# Designing an antibody Fv against a plasmid stabilization protein

Our target was a plasmid stabilization protein from Acetobacter orientalis.

Target sequence: MTLRALYTLKFRPKAADAFNKLDKPKREQLAKKLQQRLLNPRVSSAQLRGDLAGLYKIKMKGIRAVYQVKDDEMILLVLVIDKRENDDVYK

Starting Fv, numbered sequentially along each chain: VH: QVQLQQSGAELVRPGASVTLSCKASGYDFAGHALHWVKQTPVHGLEWIGTILVLLRFTAYNQKFKGKAILTAGKSSSTAYMELRSLTSEDSAVYYCTGIIGDGGYWGQGTLVTVSA VL: DVVMTQTPLSLPVSLGDQASISCRSSQSVVNDDGVTVLHWYLQKPGQSPNLLIYKVSDRISGVPDRFSGSGSGTDFTLKISRVEAEDLGVYFCSQFDPDSGTFGGGTKLEIK

Backbone model:
Amino acid sequence: MTLRALYTLKFRPKAADAFNKLDKPKREQLAKKLQQRLLNPRVSSAQLRGDLAGLYKIKMKGIRAVYQVKDDEMILLVLVIDKRENDDVYK
Amino acid sequence: QVQLQQSGAELVRPGASVTLSCKASGYDFAGHALHWVKQTPVHGLEWIGTILVLLRFTAYNQKFKGKAILTAGKSSSTAYMELRSLTSEDSAVYYCTGIIGDGGYWGQGTLVTVSA
Amino acid sequence: DVVMTQTPLSLPVSLGDQASISCRSSQSVVNDDGVTVLHWYLQKPGQSPNLLIYKVSDRISGVPDRFSGSGSGTDFTLKISRVEAEDLGVYFCSQFDPDSGTFGGGTKLEIK
Repeated sequence: MTLRALYTLKFRPKAADAFNKLDKPKREQLAKKLQQRLLNPRVSSAQLRGDLAGLYKIKMKGIRAVYQVKDDEMILLVLVIDKRENDDVYK
Repeated sequence: QVQLQQSGAELVRPGASVTLSCKASGYDFAGHALHWVKQTPVHGLEWIGTILVLLRFTAYNQKFKGKAILTAGKSSSTAYMELRSLTSEDSAVYYCTGIIGDGGYWGQGTLVTVSA
Repeated sequence: DVVMTQTPLSLPVSLGDQASISCRSSQSVVNDDGVTVLHWYLQKPGQSPNLLIYKVSDRISGVPDRFSGSGSGTDFTLKISRVEAEDLGVYFCSQFDPDSGTFGGGTKLEIK
């Protein structure tokens, strides 16, 4: 088994746009979470289910990022960042 | 092959500023964190701060806030650290370092000597 | 701030001896994902530090299996089963989270 230390972070273009539009406190918080996830990208409790199996999420207050892990390239690719309904239901 | 090439030694006067550089090659610079570390005989290794270009992220050790300013050129794959208001306490070897793939990489170090 | 305390400060050995270096953190070094962000470095004379072990026990590519890391919580150990001349130098432990990082004070492994 090849030992892997750290993945490379990449964004799809629309995810990069969404990331750059976050207010500074939320952007910094997500940046910290993404850097932590690069050490261990396959967190079993963060895996999406069903036909989205193989994708992973980072949940924070009011936002959710979804990413793909590409082991061959050692890439963590952020696919989408959006506002989640669970936090917004009572607003 | 991953390489971090640092700028040459600096001899500077107290009160001046200096900017050190760290040129990265052999990997996707913008998608990895890069750290700056100070080494002195008295304090050993001290983390100064971290930059990750794609995240527009910088973080600093509280001890070095106001002393060090981290920037980067994405197209040049070069990280920069400005040290401000230099004193003899700033005389040290400074490293850039990162973990890329299955390896840990360090620049060769830049000696800064602050002398009147 | 997380303080990393290494013992001993100096460890004189004969070649072929086992060496054991301790690193203790002032608080947990487990990040939000449950990853223990405890790493080991060697700085050989006249060189930059090099990463040996990351995440407590994972050897970096090219590091011999005579190096082993262990520990949990706040108490960590680096062992060298049979010291060779190329192993001499100063060993550091560290903890890193994206917005913080500290190194231990170092342990000098040297010949008696």

All structures here were modelled, and every verdict on binding is a prediction drawn from them, not a measurement.

1. We began with the mutant carrying heavy L52S, heavy I100L and light D97E, which was predicted to bind far more weakly than the starting design. Heavy Leu52 had rested against target Gln35, while light Asp97 had formed a salt bridge with target Lys32 and a hydrogen bond to Gln36. Serine offers less packing surface and glutamate moves the charge outward, but no reliable pose emerged to show what mattered.

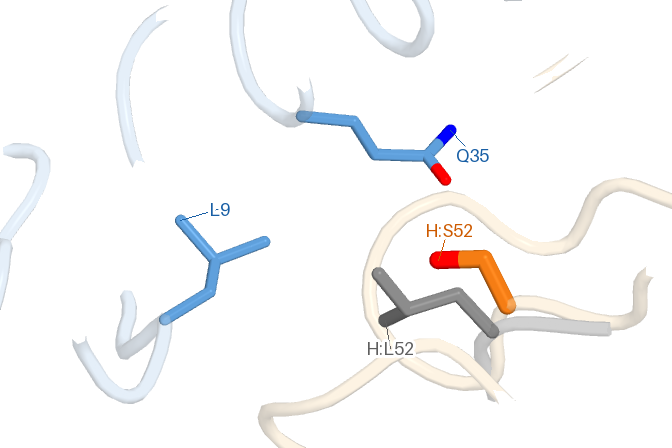
Heavy L52S laid onto the earlier pose near target Leu9 and Gln35, with the old side chain gray, the new one orange and target residues blue. Only one of the repeated predictions is pictured each time, with dashes for its possible hydrogen bonds; the text follows the consensus of the predictions, so the two can differ.

2. The mutant with heavy L52P, L54V and R56F was expected to form a much looser complex than the best design so far. Heavy Leu54 had lain across target Leu9, Lys10 and Phe11, and heavy Arg56 had hydrogen-bonded to target Asn20. Valine has less reach, phenylalanine cannot donate that bond, and proline may have strained CDR-H2. The pose was too uncertain to tell.

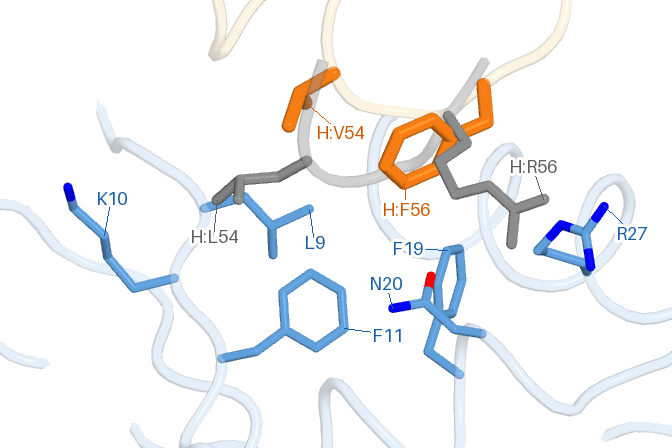
Heavy R56F and L54V near target Leu9, Lys10, Phe11, Asn20 and Arg27.

3. Introduced together, heavy L55Y and light P98S sharply lowered predicted affinity, leaving no dependable pose. Heavy Leu55 had nestled among target Leu9, Phe11, Phe19, Ala31 and Gln35, a largely hydrophobic pocket that may be too tight for tyrosine. Light Pro98 had leaned on target Lys32, Gln35 and Gln36, where serine would offer less surface and rigidity.

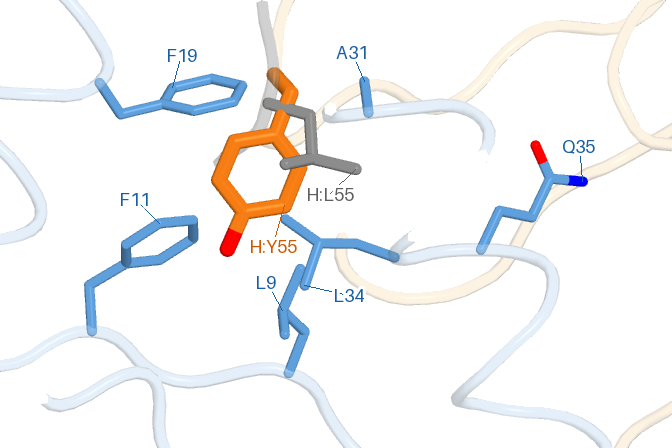
Heavy L55Y among target Leu9, Phe11, Phe19, Ala31 and Gln35.

4. Next came heavy I99M with light D32N and P98F, a mutant predicted to fall far short of the best design so far. The original residues had touched target Leu6, Gln36 and the helix from Lys32 to Gln36, respectively. The model could not place this mutant confidently. With both a small and a large substitute now tried, light Pro98's compact ring looked valuable, though neither replacement came alone.

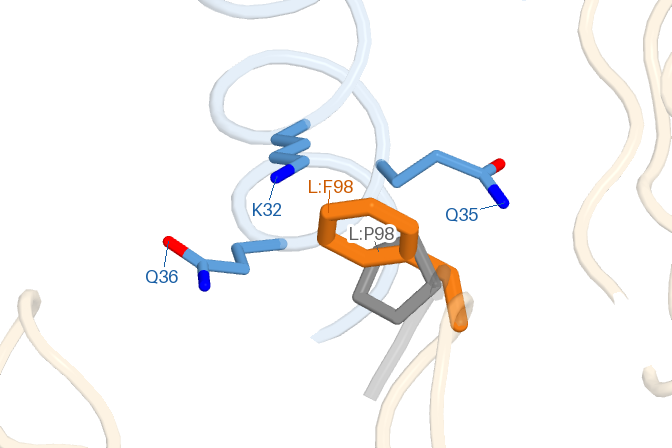
Light P98F beside target Lys32, Gln35 and Gln36.

5. With heavy H32F, A33G and R56L, the modelled complex was much weaker and its pose unresolved. Heavy His32 had hydrogen-bonded to target Thr8, and heavy Arg56 to target Asn20. Neither new side chain can make such a bond, which may have outweighed removing the positive charge beside target Arg27.

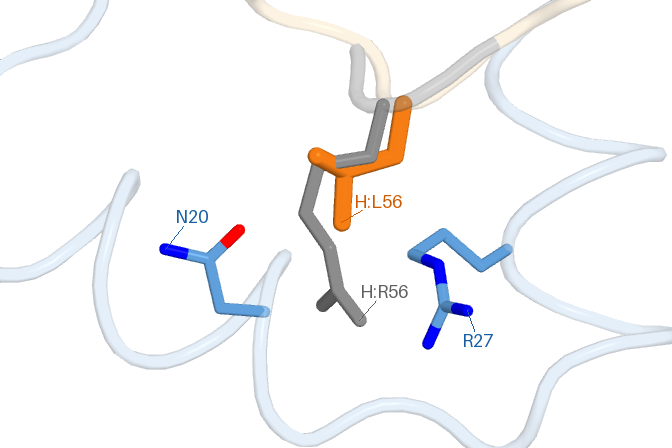
Heavy R56L near target Asn20 and Arg27.

6. Heavy L54F and F57Q together cut the expected affinity severely, again without a trustworthy pose. Phenylalanine may have crowded the target strand at Leu9 to Phe11, while glutamine gave up the aromatic face that heavy Phe57 had laid against target Ala31 and Gln35.

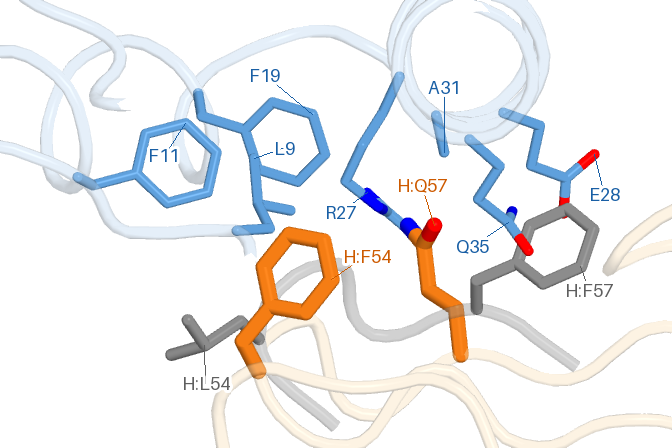
Heavy L54F and F57Q laid onto the earlier pose near target Leu9, Phe11, Ala31 and Gln35.

7. The mutant carrying heavy A33P and light I60L was predicted to outperform the best design so far. Heavy Ala33 had only grazed target Gln35, whereas proline settled against target Leu6, adding hydrophobic contact and perhaps stiffening CDR-H1. Light residue 60 only brushed target Ala5 before and after. Both replacements were carried forward.

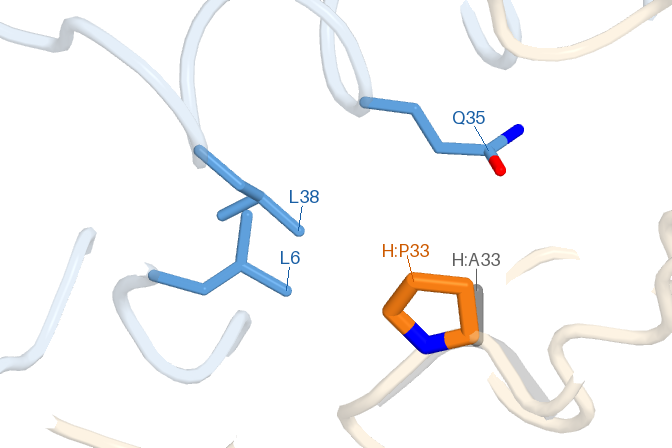
Heavy A33P near target Leu6, Gln35 and Leu38.

8. The complex with heavy G31A, L54R and F57L was computed to be far less tight, and had no convincing pose. Heavy Gly31 had made a backbone hydrogen bond with target Leu9, which an added methyl might disturb. Arginine brought charge to a site against target Leu9 and Phe11, and leucine removed the ring beside target Ala31 and Gln35.

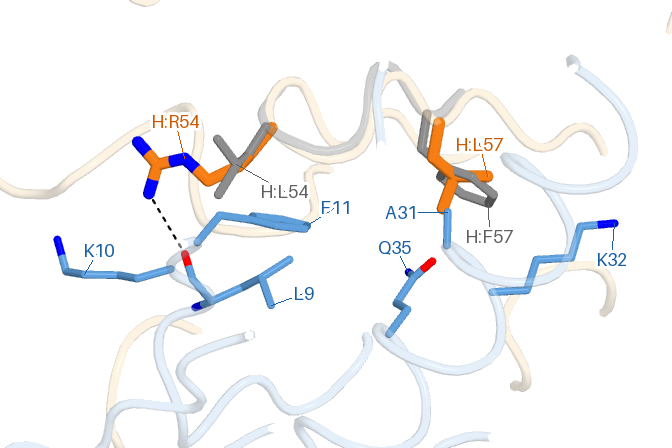
Heavy L54R and F57L near target Leu9, Phe11, Ala31 and Gln35.

9. Introducing heavy L52E and light N31Y greatly reduced predicted affinity. Glutamate put a charge where leucine had met target Gln35, and tyrosine added bulk where asparagine had skimmed target Gln36. Burying that charge could be costly, but without a reliable pose this remained a guess.

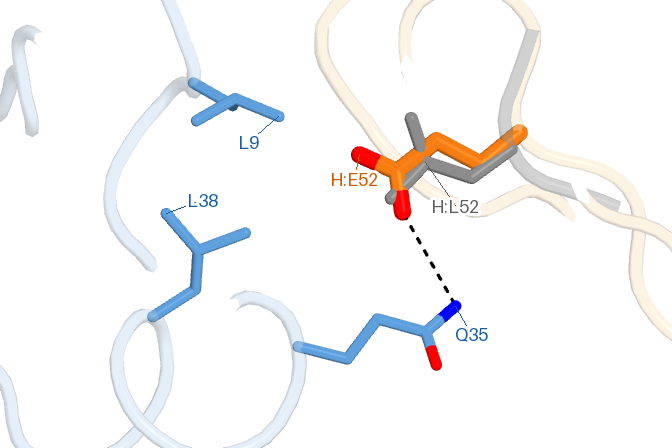
Heavy L52E near target Leu9, Gln35 and Leu38.

10. We then had heavy F57W, heavy D102R and light F96M, a mutant predicted to bind better than the best design so far. Heavy Trp57 kept target Ala31 and Gln35 and spread onto Glu28 and Lys32, its broad ring plausibly suiting that helix face. Heavy Arg102 lay against target Leu3, where aspartate had merely grazed Ala5. Light residue 96 made no stable contact either way. Although light Asp97 lost its salt bridge to target Lys32, all three replacements were kept.

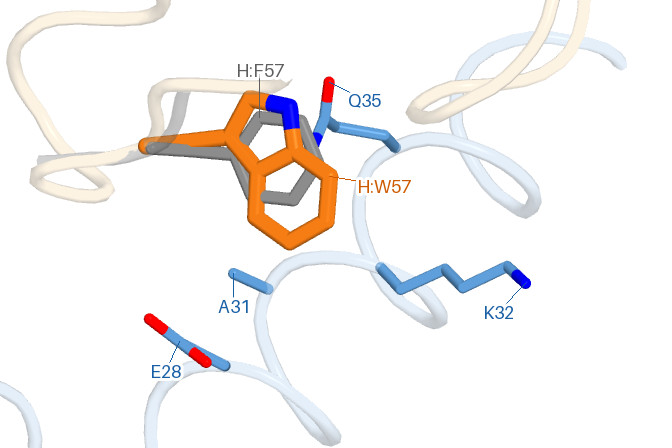
Heavy F57W against target Glu28, Ala31, Lys32 and Gln35.

11. The mutant with heavy L52H, heavy R102D and light V37L was modelled as binding about as tightly as the best design so far. Heavy His52 traded target Gln35 for Leu9, heavy Asp102 loosened the contact with target Leu3, and light residue 37 still hardly reached target Leu39. This suggested that heavy Arg102 was dispensable, unless other changes compensated. None was adopted.

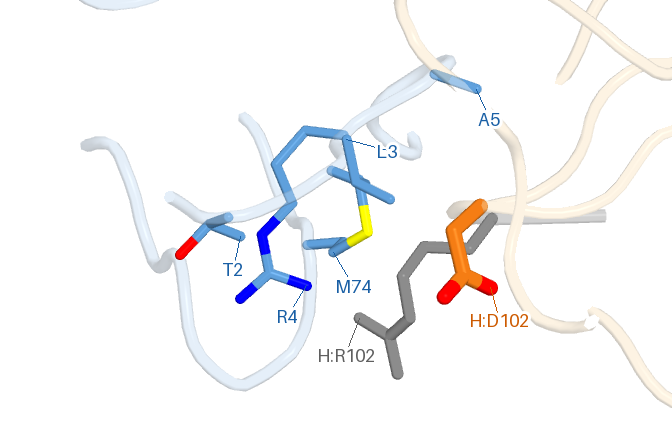
Heavy R102D near target Leu3, Ala5 and Met74.

12. Heavy H32N, T50W and G101V gave a much poorer predicted affinity. Heavy Asn32 hydrogen-bonded to the backbone of target Leu9 in place of Thr8, and heavy Trp50 found no steady partner. Heavy Val101 lacked glycine's backbone bond to target Leu6. The pose shifted, and heavy Gly31 also lost its bond to target Leu9, suggesting that this close backbone pairing leaves little room for bulk.

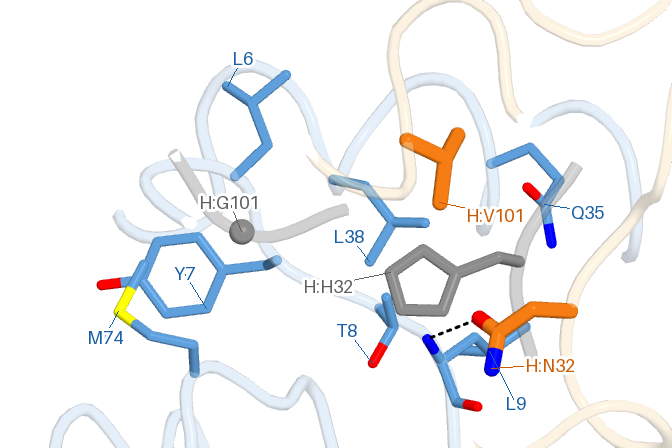
Heavy H32N and G101V near target Leu6, Tyr7, Thr8 and Leu9.

13. The mutant bearing heavy P33T, heavy I100V and light R59F was expected to underperform the best design so far. Heavy Thr33 gave up target Leu6 and only grazed Gln35, as alanine had, which supported a role for proline's packing. The other two replacements lost faint contacts with target Leu6 and Leu3, respectively.

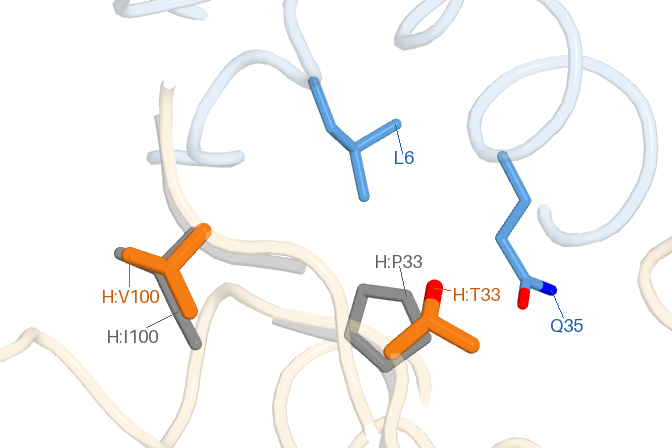
Heavy P33T and I100V near target Leu6 and Gln35.

14. With heavy I100M and light N31Q and R59L, the predicted complex was far weaker. The replaced positions kept much the same contacts with target Leu6, Gln36 and Leu3, so these explained little. Nearby, however, light Asp32 left target Gln36 and light Asp33 lost its salt bridge to target Arg37. Perhaps the longer glutamine displaced CDR-L1.

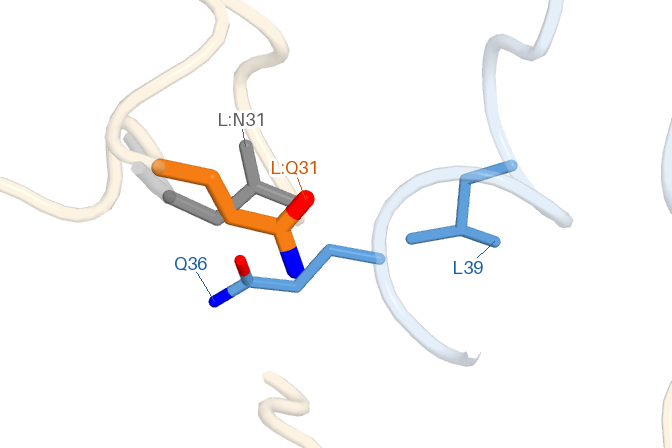
Light N31Q near target Gln36 and Leu39.

15. Heavy I99L and light D99S brought a steep drop in computed affinity. Heavy Leu99 kept target Leu6 and added Ala5, but light Ser99 could not maintain aspartate's salt bridge to target Lys32. Light Pro98 also slipped off that lysine, and light Asn31 and Asp32 off target Gln36. Losing the charge pair seemed the likelier cause.

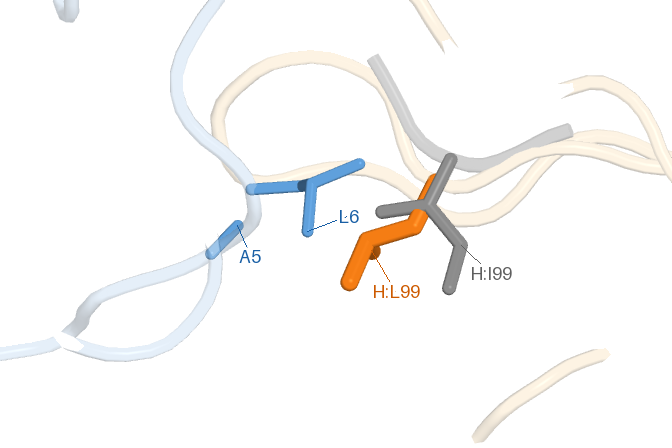
Heavy I99L beside target Ala5 and Leu6.

16. The mutant carrying heavy L52F, heavy R56W and light D97W was predicted to bind more tightly than the best design so far. Heavy Phe52 reached beyond target Gln35 to hydrophobic Leu9 and Leu38. Heavy Trp56 packed against target Phe19 and Arg27, removed the like-charge pairing, and hydrogen-bonded to Asn20, as the earlier phenylalanine and leucine could not. Light Trp97 lost aspartate's hydrogen bond to target Gln36, so the heavy replacements probably supplied the gain. All three were retained.

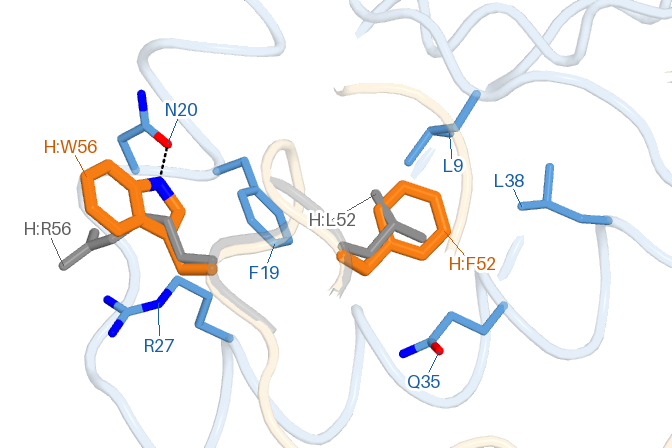
Heavy R56W and L52F near target Leu9, Phe19, Asn20, Arg27, Gln35 and Leu38.

That mutant was the best overall, with a confidently modelled interface and far better predicted binding than the start. It combined heavy A33P, L52F, R56W, F57W and D102R with light I60L, F96M and D97W.

Final sequence: VH: QVQLQQSGAELVRPGASVTLSCKASGYDFAGHPLHWVKQTPVHGLEWIGTIFVLLWWTAYNQKFKGKAILTAGKSSSTAYMELRSLTSEDSAVYYCTGIIGRGGYWGQGTLVTVSA VL: DVVMTQTPLSLPVSLGDQASISCRSSQSVVNDDGVTVLHWYLQKPGQSPNLLIYKVSDRLSGVPDRFSGSGSGTDFTLKISRVEAEDLGVYFCSQMWPDSGTFGGGTKLEIK

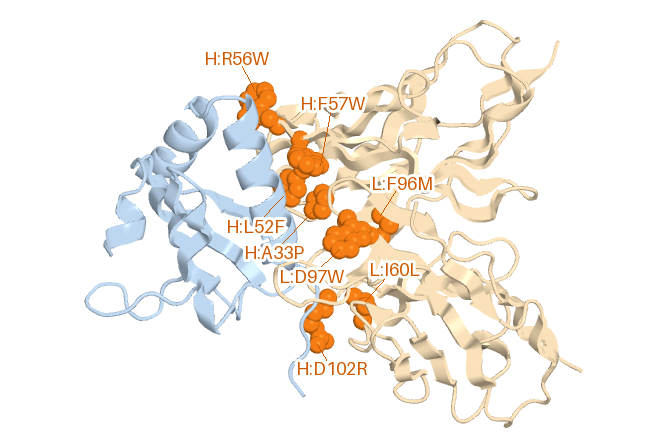
The final complex, with the target pale blue, the binder pale orange and side chains that differ from the start as orange spheres.

What did this target want? Replacements always came in groups, so each preference is an inference. The predictions favored an aromatic CDR-H2: heavy Phe52 against target Leu9 and Leu38, heavy Trp56 offering both a ring and a hydrogen-bond donor near target Phe19 and Asn20, and heavy Trp57 along the helix. Between them, heavy 54 and 55 did best as leucines against target Leu9 and Phe11.

Along target Leu6 to Lys10, they favored heavy Gly31 and Gly101 for backbone pairing, Pro33 and Ile99 for packing, and His32 and Asp28 for polar contacts. On the light chain, they favored Pro98 against the helix, with Asp33 and Asp99 pairing with target Arg37 and Lys32. They argued against small or charged residues at heavy 52, larger side chains at heavy 54, 55 or the two glycines, and any change that broke those light-chain salt bridges.